Designing a minibinder for a YwqK family antitoxin

The target was a toxin-antitoxin system YwqK family antitoxin from Streptomyces xiamenensis, possibly a single domain of it.

Target sequence: MQRFDIDDPDVDIDFGYRLLHKGNPINGEVEERLGGSLISREEYADGIKEGPTQEWHRNGLLKSQGIHRRGLPVGEFREWHPTALWQSC

Starting binder: MNEAEFAELDSREQYLYLRAEAERLRDSFSPETLDLLVGLAEASEGQSHADIKVRFRKFLKVVAEARAAQ

In silico complex, binder last:
């Protein structure tokens, strides 16, 4: 499965909001990092969210988890608060 | 606001910023360009932080292209 970074300058959207890499709809995982920390990972098929999605707090603890089908969230999204005393804003 | 500063906002703050920017630019460009900017801002409501970041990058490209055409 291919992996992409959302901040890659070759990553773009069309006006149907499909996610593209060098003009081609993405098939694979798209990650976001903030200050070097992985804060999200989402799966795409044909440029549309399809499959598992996870988000993390900047301290690395899981923040949310869910699934998309054809771009839409399905089932329950689960959310967690940080369990450590430090907070990231 | 640059992309690095935008990335530090949470997703709700990002959405509100884009909506305010589209309104601020309401009279600066053609109706067609305004429709694109408003569409990007409105489509950001309730979206993930990653989604809104790429919409912001597209928003900036649309603005830059429109200014270059003037």
């Amino acid at each position: 499965m291919q992996r992409f970074d959302i901040d890659d300058p070759d990553v773009d959207i069309d006006f149907g909001y499909r996610l593209l890499h060098k003009g081609n709809p993405i098939n694979g995982e798209v990650e976001e990092r903030l200050g070097g920390s992985l804060i999200s990972r989402e799966e795409y098929a044909d440029g549309i969210k399809e499959g598992p999605t996870q988000e993390w707090h900047r301290n690395g603890l899981l923040k949310s988890q869910g699934i998309h089908r054809r771009g839409l969230p399905v089932g329950e999204f689960r959310e967690w608060h940080p369990t450590a005393l430090w907070q990231s804003c | 606001m640059n992309e690095a500063e935008f990335a530090e906002l949470d997703s709700r703050e990002q959405y509100l910023y884009l909506r305010a920017e589209a309104e601020r630019l309401r009279d600066s460009f053609s109706p067609e360009t305004l429709d694109l900017l408003v569409g990007l801002a409105e489509a950001s409501e309730g979206q993930s932080h990653a989604d809104i970041k790429v919409r912001f990058r597209k928003f900036l490209k649309v603005v830059a292209e429109a200014r270059a055409a003037q």

None of these binders was made or tested, so every structure and binding effect here is a prediction.

Step 1. Changing aspartate 51 to tryptophan and arginine 57 to tyrosine was predicted to be strongly destabilizing for binding. In the starting design, our template, these helix 4 residues made polar contacts: Asp51 with the target's Tyr44 and Lys49, and Arg57 with the backbone of its Ile6, Asp8 and Val11. The variant could not be placed reliably. Bulky rings probably replaced those contacts poorly, though either could be responsible.

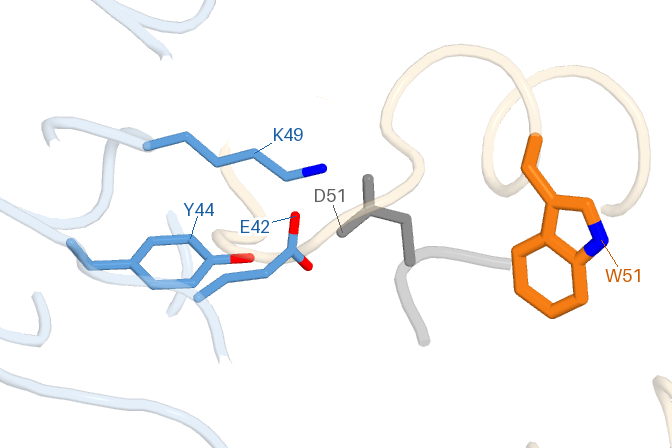
Aspartate 51 to tryptophan, overlaid on the earlier pose near Glu42, Tyr44 and Lys49, with the old side chain gray, the new one orange and target residues blue. Throughout, dashed lines are the polar contacts of just the one model drawn; the text follows the consensus of the predictions, so the two can differ.

Step 2. Carrying serine 11 to alanine and lysine 58 to arginine, the binder was expected to attach about as firmly. Position 11, in helix 2, had no lasting contact either way. Arg58 kept the salt bridge to the target's Asp12 and the packing against its Ile13, while losing the Ile13 backbone hydrogen bond and Phe15 contact. Preserving the charge may have been enough. The template stayed.

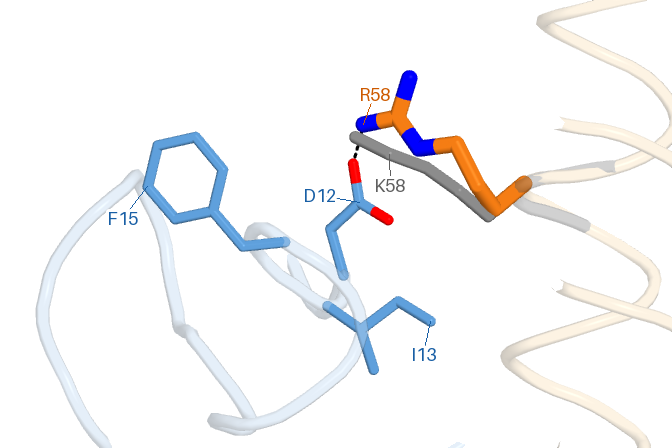
Lysine 58 to arginine, with the target's Asp12, Ile13 and Phe15.

Step 3. There was reason to expect that serine 11 to threonine made binding neither stronger nor weaker. Neither side chain steadily touched the target, so the extra methyl group presumably had nothing to act on. It was not kept.

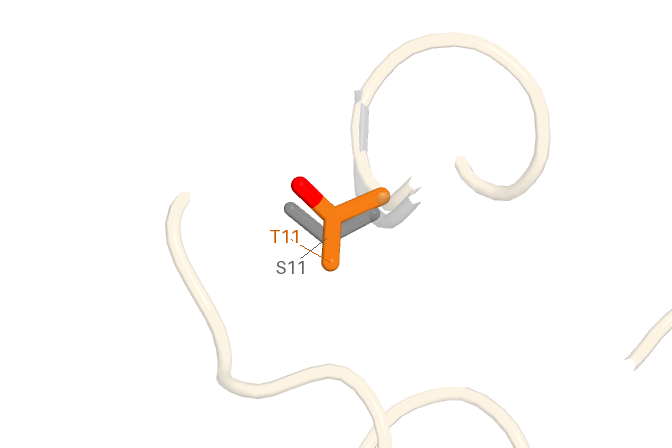
Serine 11 to threonine, with no target residue near enough to draw.

Step 4. Following alanine 50 to asparagine and arginine 55 to methionine, both in helix 4, modelled binding was much weaker. Asn50 retained alanine's packing and backbone hydrogen bond with the target's Glu32, and added contacts with its Ile6 and Glu42. Met55 settled against the target's Ile13, which arginine had only grazed. These apparent gains left the decline unexplained, and both substitutions were dropped.

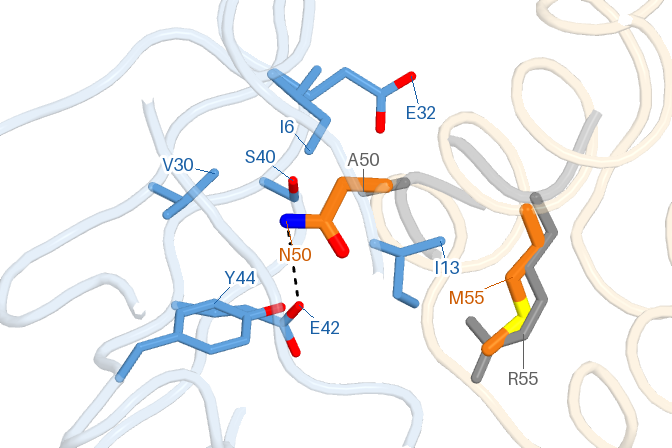
Alanine 50 to asparagine and arginine 55 to methionine, with target residues including Ile6, Ile13, Glu32 and Glu42.

Step 5. Histidine 49 to glutamine was computed to destabilize binding severely. The helix 4 histidine had hydrogen-bonded to the target's Glu32 and rested against it, while glutamine made no lasting contact. The binder's Ala50 also let go of Glu32, and its Lys53 stopped packing there, suggesting that position 49 helped seat its neighbours.

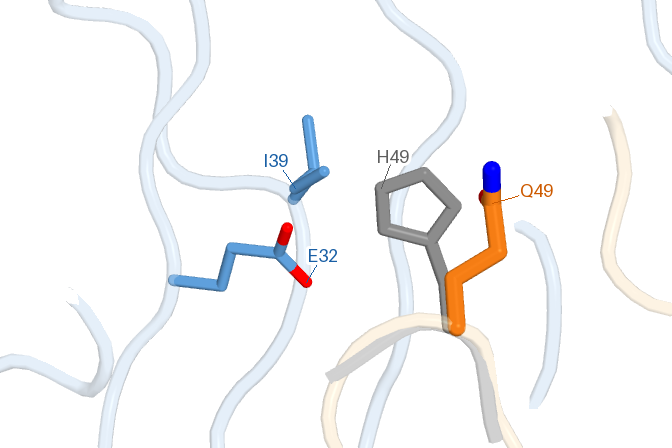
Histidine 49 to glutamine, with the target's Glu32 and Ile39.

Step 6. With alanine 50 to valine and lysine 53 to phenylalanine, the binder was predicted to attach far less firmly. Both original residues had packed against the target's Glu32, and Lys53 had formed salt bridges with its Asp7 and Glu32. No dependable binding pose emerged. Crowding at 50, the lost charge at 53, or both could have been the cause.

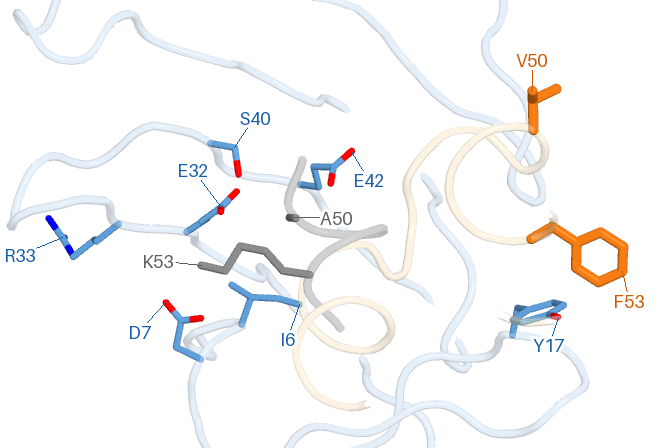
Alanine 50 to valine and lysine 53 to phenylalanine, overlaid on the earlier pose near target residues including Ile6, Asp7 and Glu32.

Step 7. The expectation for histidine 49 to arginine with lysine 58 to arginine was much weaker binding. The arginines formed salt bridges with the target's Glu32 and Asp12, respectively, but lacked their predecessors' packing. The binder's Ala50 also left Glu32, and its Ala43 left the target's Tyr17. Since Arg58 had been tolerated in step 2, suspicion fell on Arg49 or the combination.

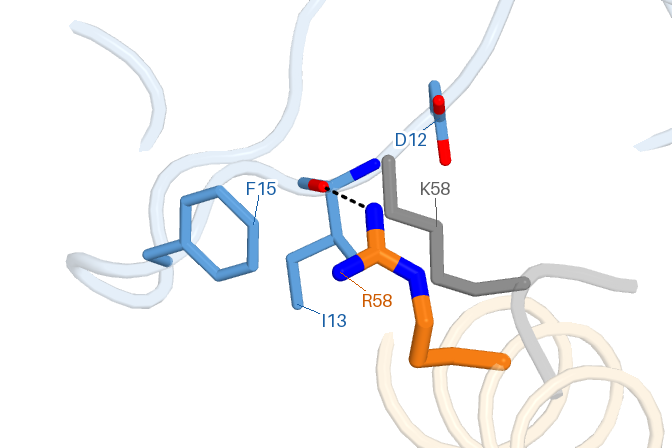
Lysine 58 to arginine, with the target's Asp12, Ile13 and Phe15.

Step 8. After glycine 39 to serine and aspartate 51 to glutamate, the binder bound more weakly in the model. In helix 3, Ser39 kept glycine's backbone hydrogen bond to the target's Tyr17 and added another. Glu51 preserved the bonds to the target's Tyr44 and Lys49, but still held a negative charge near its Glu42. The contacts did not reveal which substitution hurt.

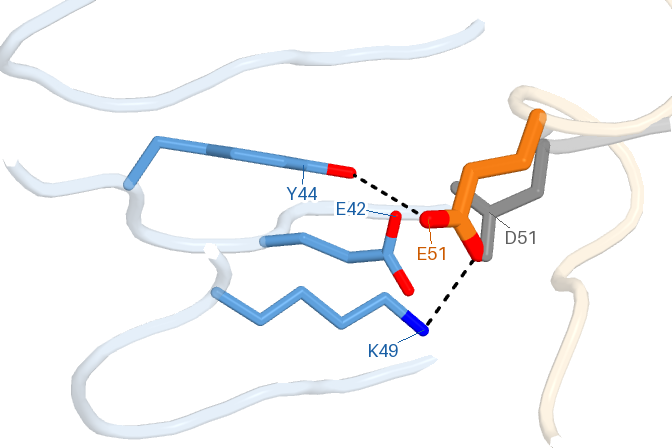
Aspartate 51 to glutamate, with the target's Glu42, Tyr44 and Lys49.

Step 9. Glutamate 8 to phenylalanine, in helix 1, was predicted to be roughly neutral for binding. A salt bridge with the target's Arg58 gave way to packing against its Leu34 and Arg58. Either the exchange was even or this site mattered little, and the template was unchanged.

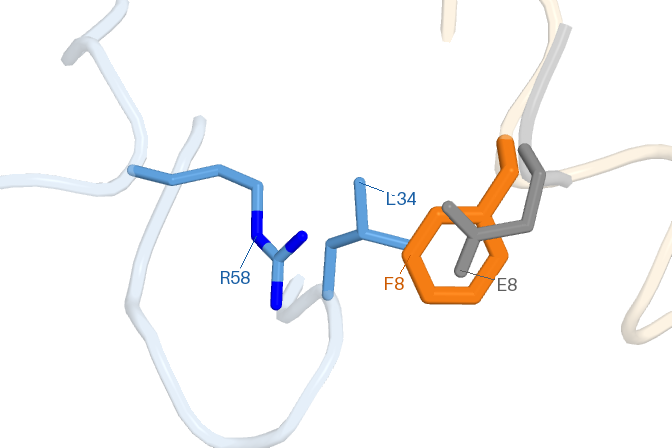
Glutamate 8 to phenylalanine, with the target's Leu34 and Arg58.

Step 10. Carrying glutamine 14 to methionine and aspartate 51 to asparagine, the binder was expected to attach more firmly. Position 14, in helix 2, had no steady contact before or after. Asn51 kept the hydrogen bond to the target's Tyr44, giving up both the salt bridge to its Lys49 and the like-charge encounter with its Glu42. The binder's Leu40, Val54 and Arg55 gained packing against the target's Tyr17, Ile6 and Ile13, respectively. Relief of repulsion was a plausible cause, although neither substitution was tried alone. This pair entered the template.

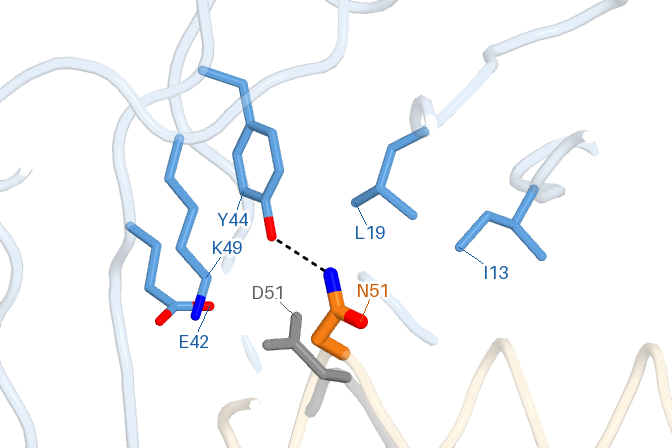
Aspartate 51 to asparagine, with target residues including Glu42, Tyr44 and Lys49.

Step 11. Alanine 50 to asparagine, on its own, gave reason to expect far weaker binding. Asn50 again hydrogen-bonded to the target's Glu42, but the binder's Ser48 lost its own bond to that residue. The binder's Leu40 and Val62 also came away from the target's Tyr17 and Phe15. Every enlargement of Ala50 had accompanied a steep predicted decline, suggesting little spare room.

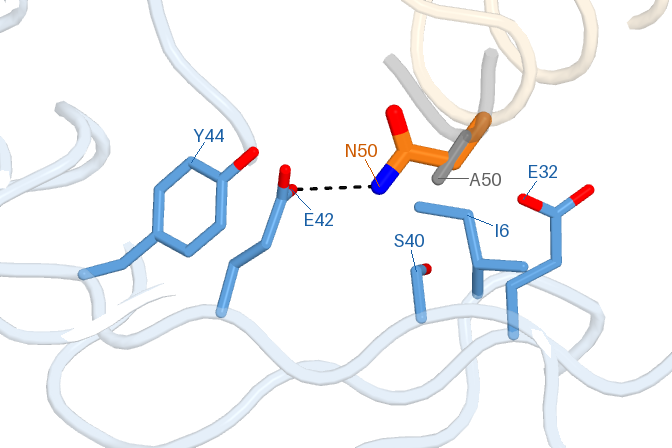
Alanine 50 to asparagine, with target residues including Ile6, Glu32 and Glu42.

Step 12. Following lysine 53 to phenylalanine, predicted binding was much weaker. An uncharged ring could not reproduce lysine's salt bridges to the target's Asp7 and Glu32, and the binder found no convincing pose. This substitution alone could therefore have accounted for step 6.

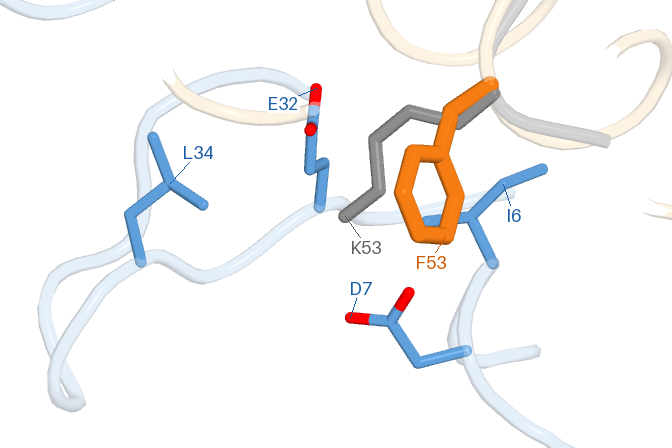
Lysine 53 to phenylalanine, overlaid on the earlier pose near the target's Ile6, Asp7, Glu32 and Leu34.

Step 13. Alanine 7 to valine, in helix 1, was computed to be about neutral. Valine reached the target's Leu34, where alanine had made no steady contact. The binder's Arg57 traded its bond to the target's Asp8 backbone for a salt bridge with Asp7, an acid that the binder's Glu3 now also approached. Gains and losses may have cancelled, and valine was not adopted.

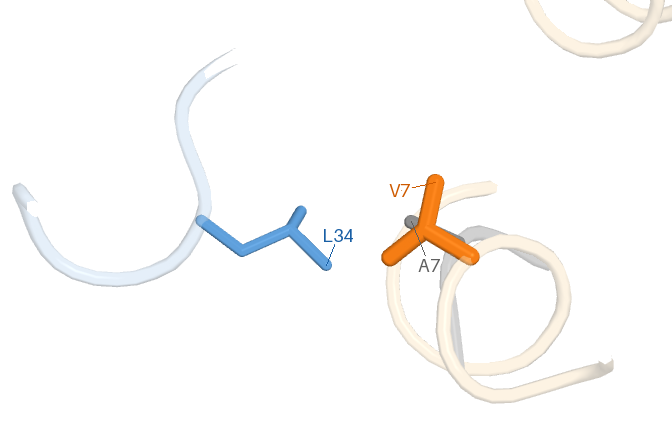
Alanine 7 to valine, with the target's Leu34.

Step 14. With glutamate 8 to alanine and leucine 36 to valine, the binder was predicted to attach less firmly. In this template, position 8 had no lasting contact either way. Val36, in helix 3, still touched the target's Phe15, but the binder's Leu40 no longer did. The shorter, branched side chain may have disturbed that patch, though its effect was not isolated.

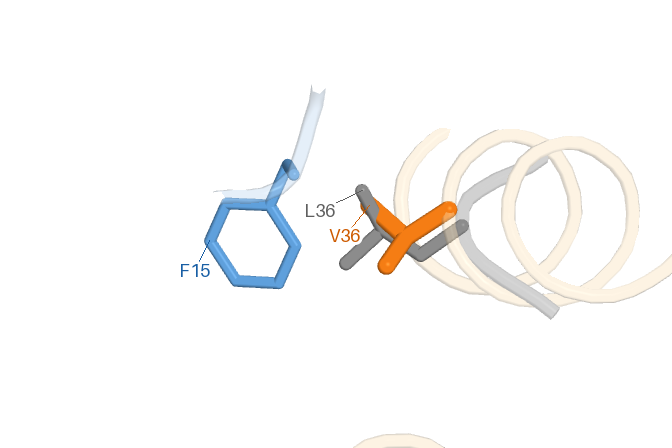
Leucine 36 to valine, with the target's Phe15.

Step 15. Leucine 40 to asparagine was expected to weaken binding greatly. Leucine had packed from helix 3 against the target's Phe15 and Tyr17, whereas asparagine reached only Phe15. The binder's Gly39 and Ala43 lost Tyr17 too, and its Asn51 lost the target's Tyr44. A polar amide seemed a poor partner for these aromatic rings.

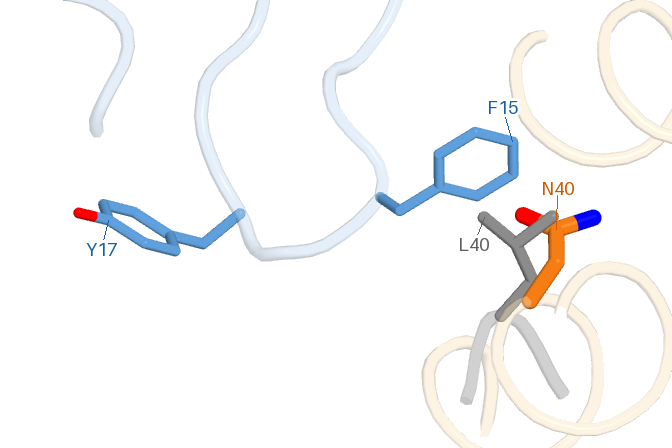
Leucine 40 to asparagine, with the target's Phe15 and Tyr17.

Step 16. Following valine 54 to histidine, the modelled binder bound far more weakly. Histidine kept valine's packing from helix 4 against the target's Ile6, Asp12 and Ile13, and added packing and a backbone hydrogen bond with its Val11. However, the binder's Leu40, Arg57 and Val62 lost contacts with the target's Tyr17, Ile6 and Phe15, respectively. The larger, polar ring may have wedged the surfaces apart.

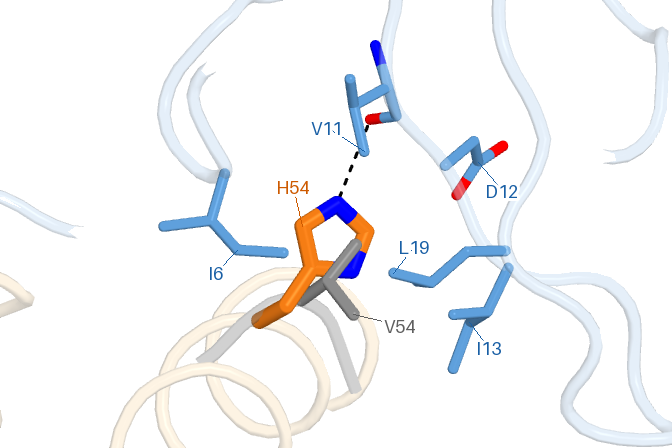
Valine 54 to histidine, with the target's Ile6, Val11, Asp12, Ile13 and Leu19.

Step 17. Histidine 49 to arginine was predicted to be about neutral for binding. Arg49 formed a salt bridge with the target's Glu32 and, unlike in step 7, also packed against it, perhaps offsetting the loss of the binder's Ala50 backbone bond there. Arginine was thus tolerable, at least in this template with Lys58 intact, but histidine stayed.

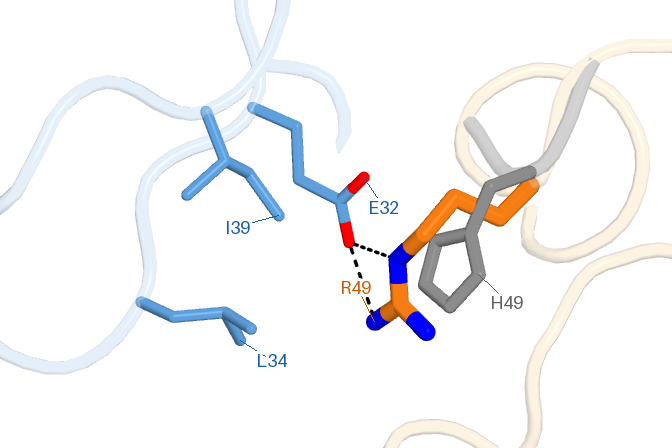
Histidine 49 to arginine, with the target's Glu32, Leu34 and Ile39.

Step 18. Carrying leucine 36 to lysine, the binder was expected to attach more firmly. Both residues packed against the target's Phe15, so the contacts did not explain the gain. Lysine's long chain can lie along an aromatic ring, and its charge might suit this acidic target. The substitution was kept.

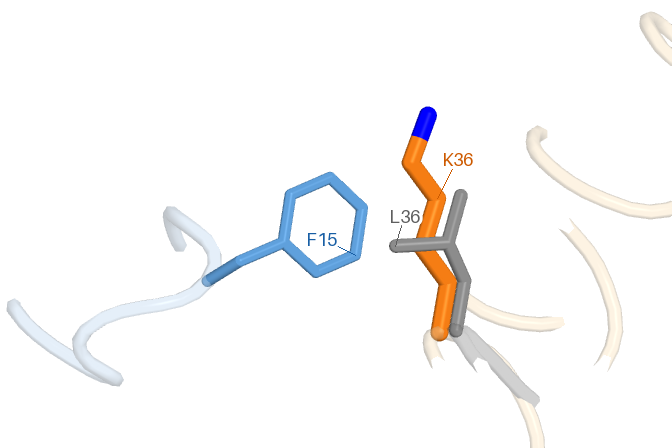
Leucine 36 to lysine, with the target's Phe15.

That last variant was the best overall, combining glutamine 14 to methionine, leucine 36 to lysine and aspartate 51 to asparagine. It had a confidently modelled interface and was predicted to bind far better than the starting design.

Final binder: MNEAEFAELDSREMYLYLRAEAERLRDSFSPETLDKLVGLAEASEGQSHANIKVRFRKFLKVVAEARAAQ

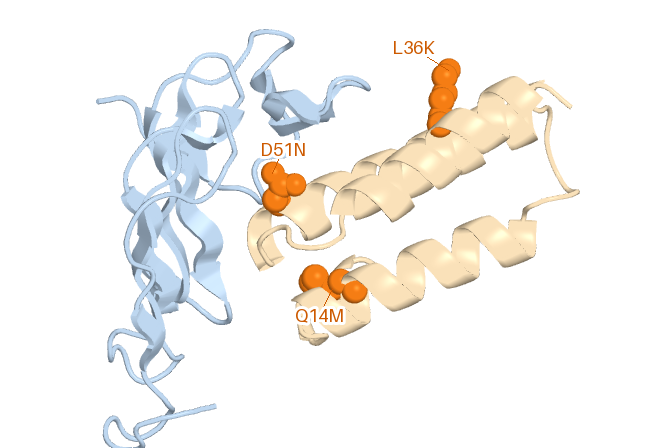
The final complex, with the target pale blue, the binder pale orange and the side chains that differ from the start as orange spheres.

The predictions favored an interface carried by binder helices 3 and 4. Around the target's Glu32, they preferred a small alanine at 50, a positive lysine at 53 that also reached the target's Asp7, and a residue at 49 that both bonded and packed, namely histidine or, in one setting, arginine. Compact, nonpolar Val54 suited the patch around the target's Ile6 and Ile13. The binder's Arg57 bonded to the target's backbone nearby, while its Lys58 and Lys61 paired with the target's Asp12, although their individual contributions were not isolated.

Against the target's Phe15 and Tyr17, the predictions favored hydrophobic leucine at 40 and lysine over leucine at 36. Neutral asparagine at 51, near the target's Glu42, was favored together with Met14. They argued against enlarging 50 or 54, putting a polar amide at 40 or 49, and replacing the charge at 53 with a ring. Added contacts brought little in helix 1, and at the centre of the interface a new hydrogen bond could come with lost packing elsewhere and much weaker predicted binding.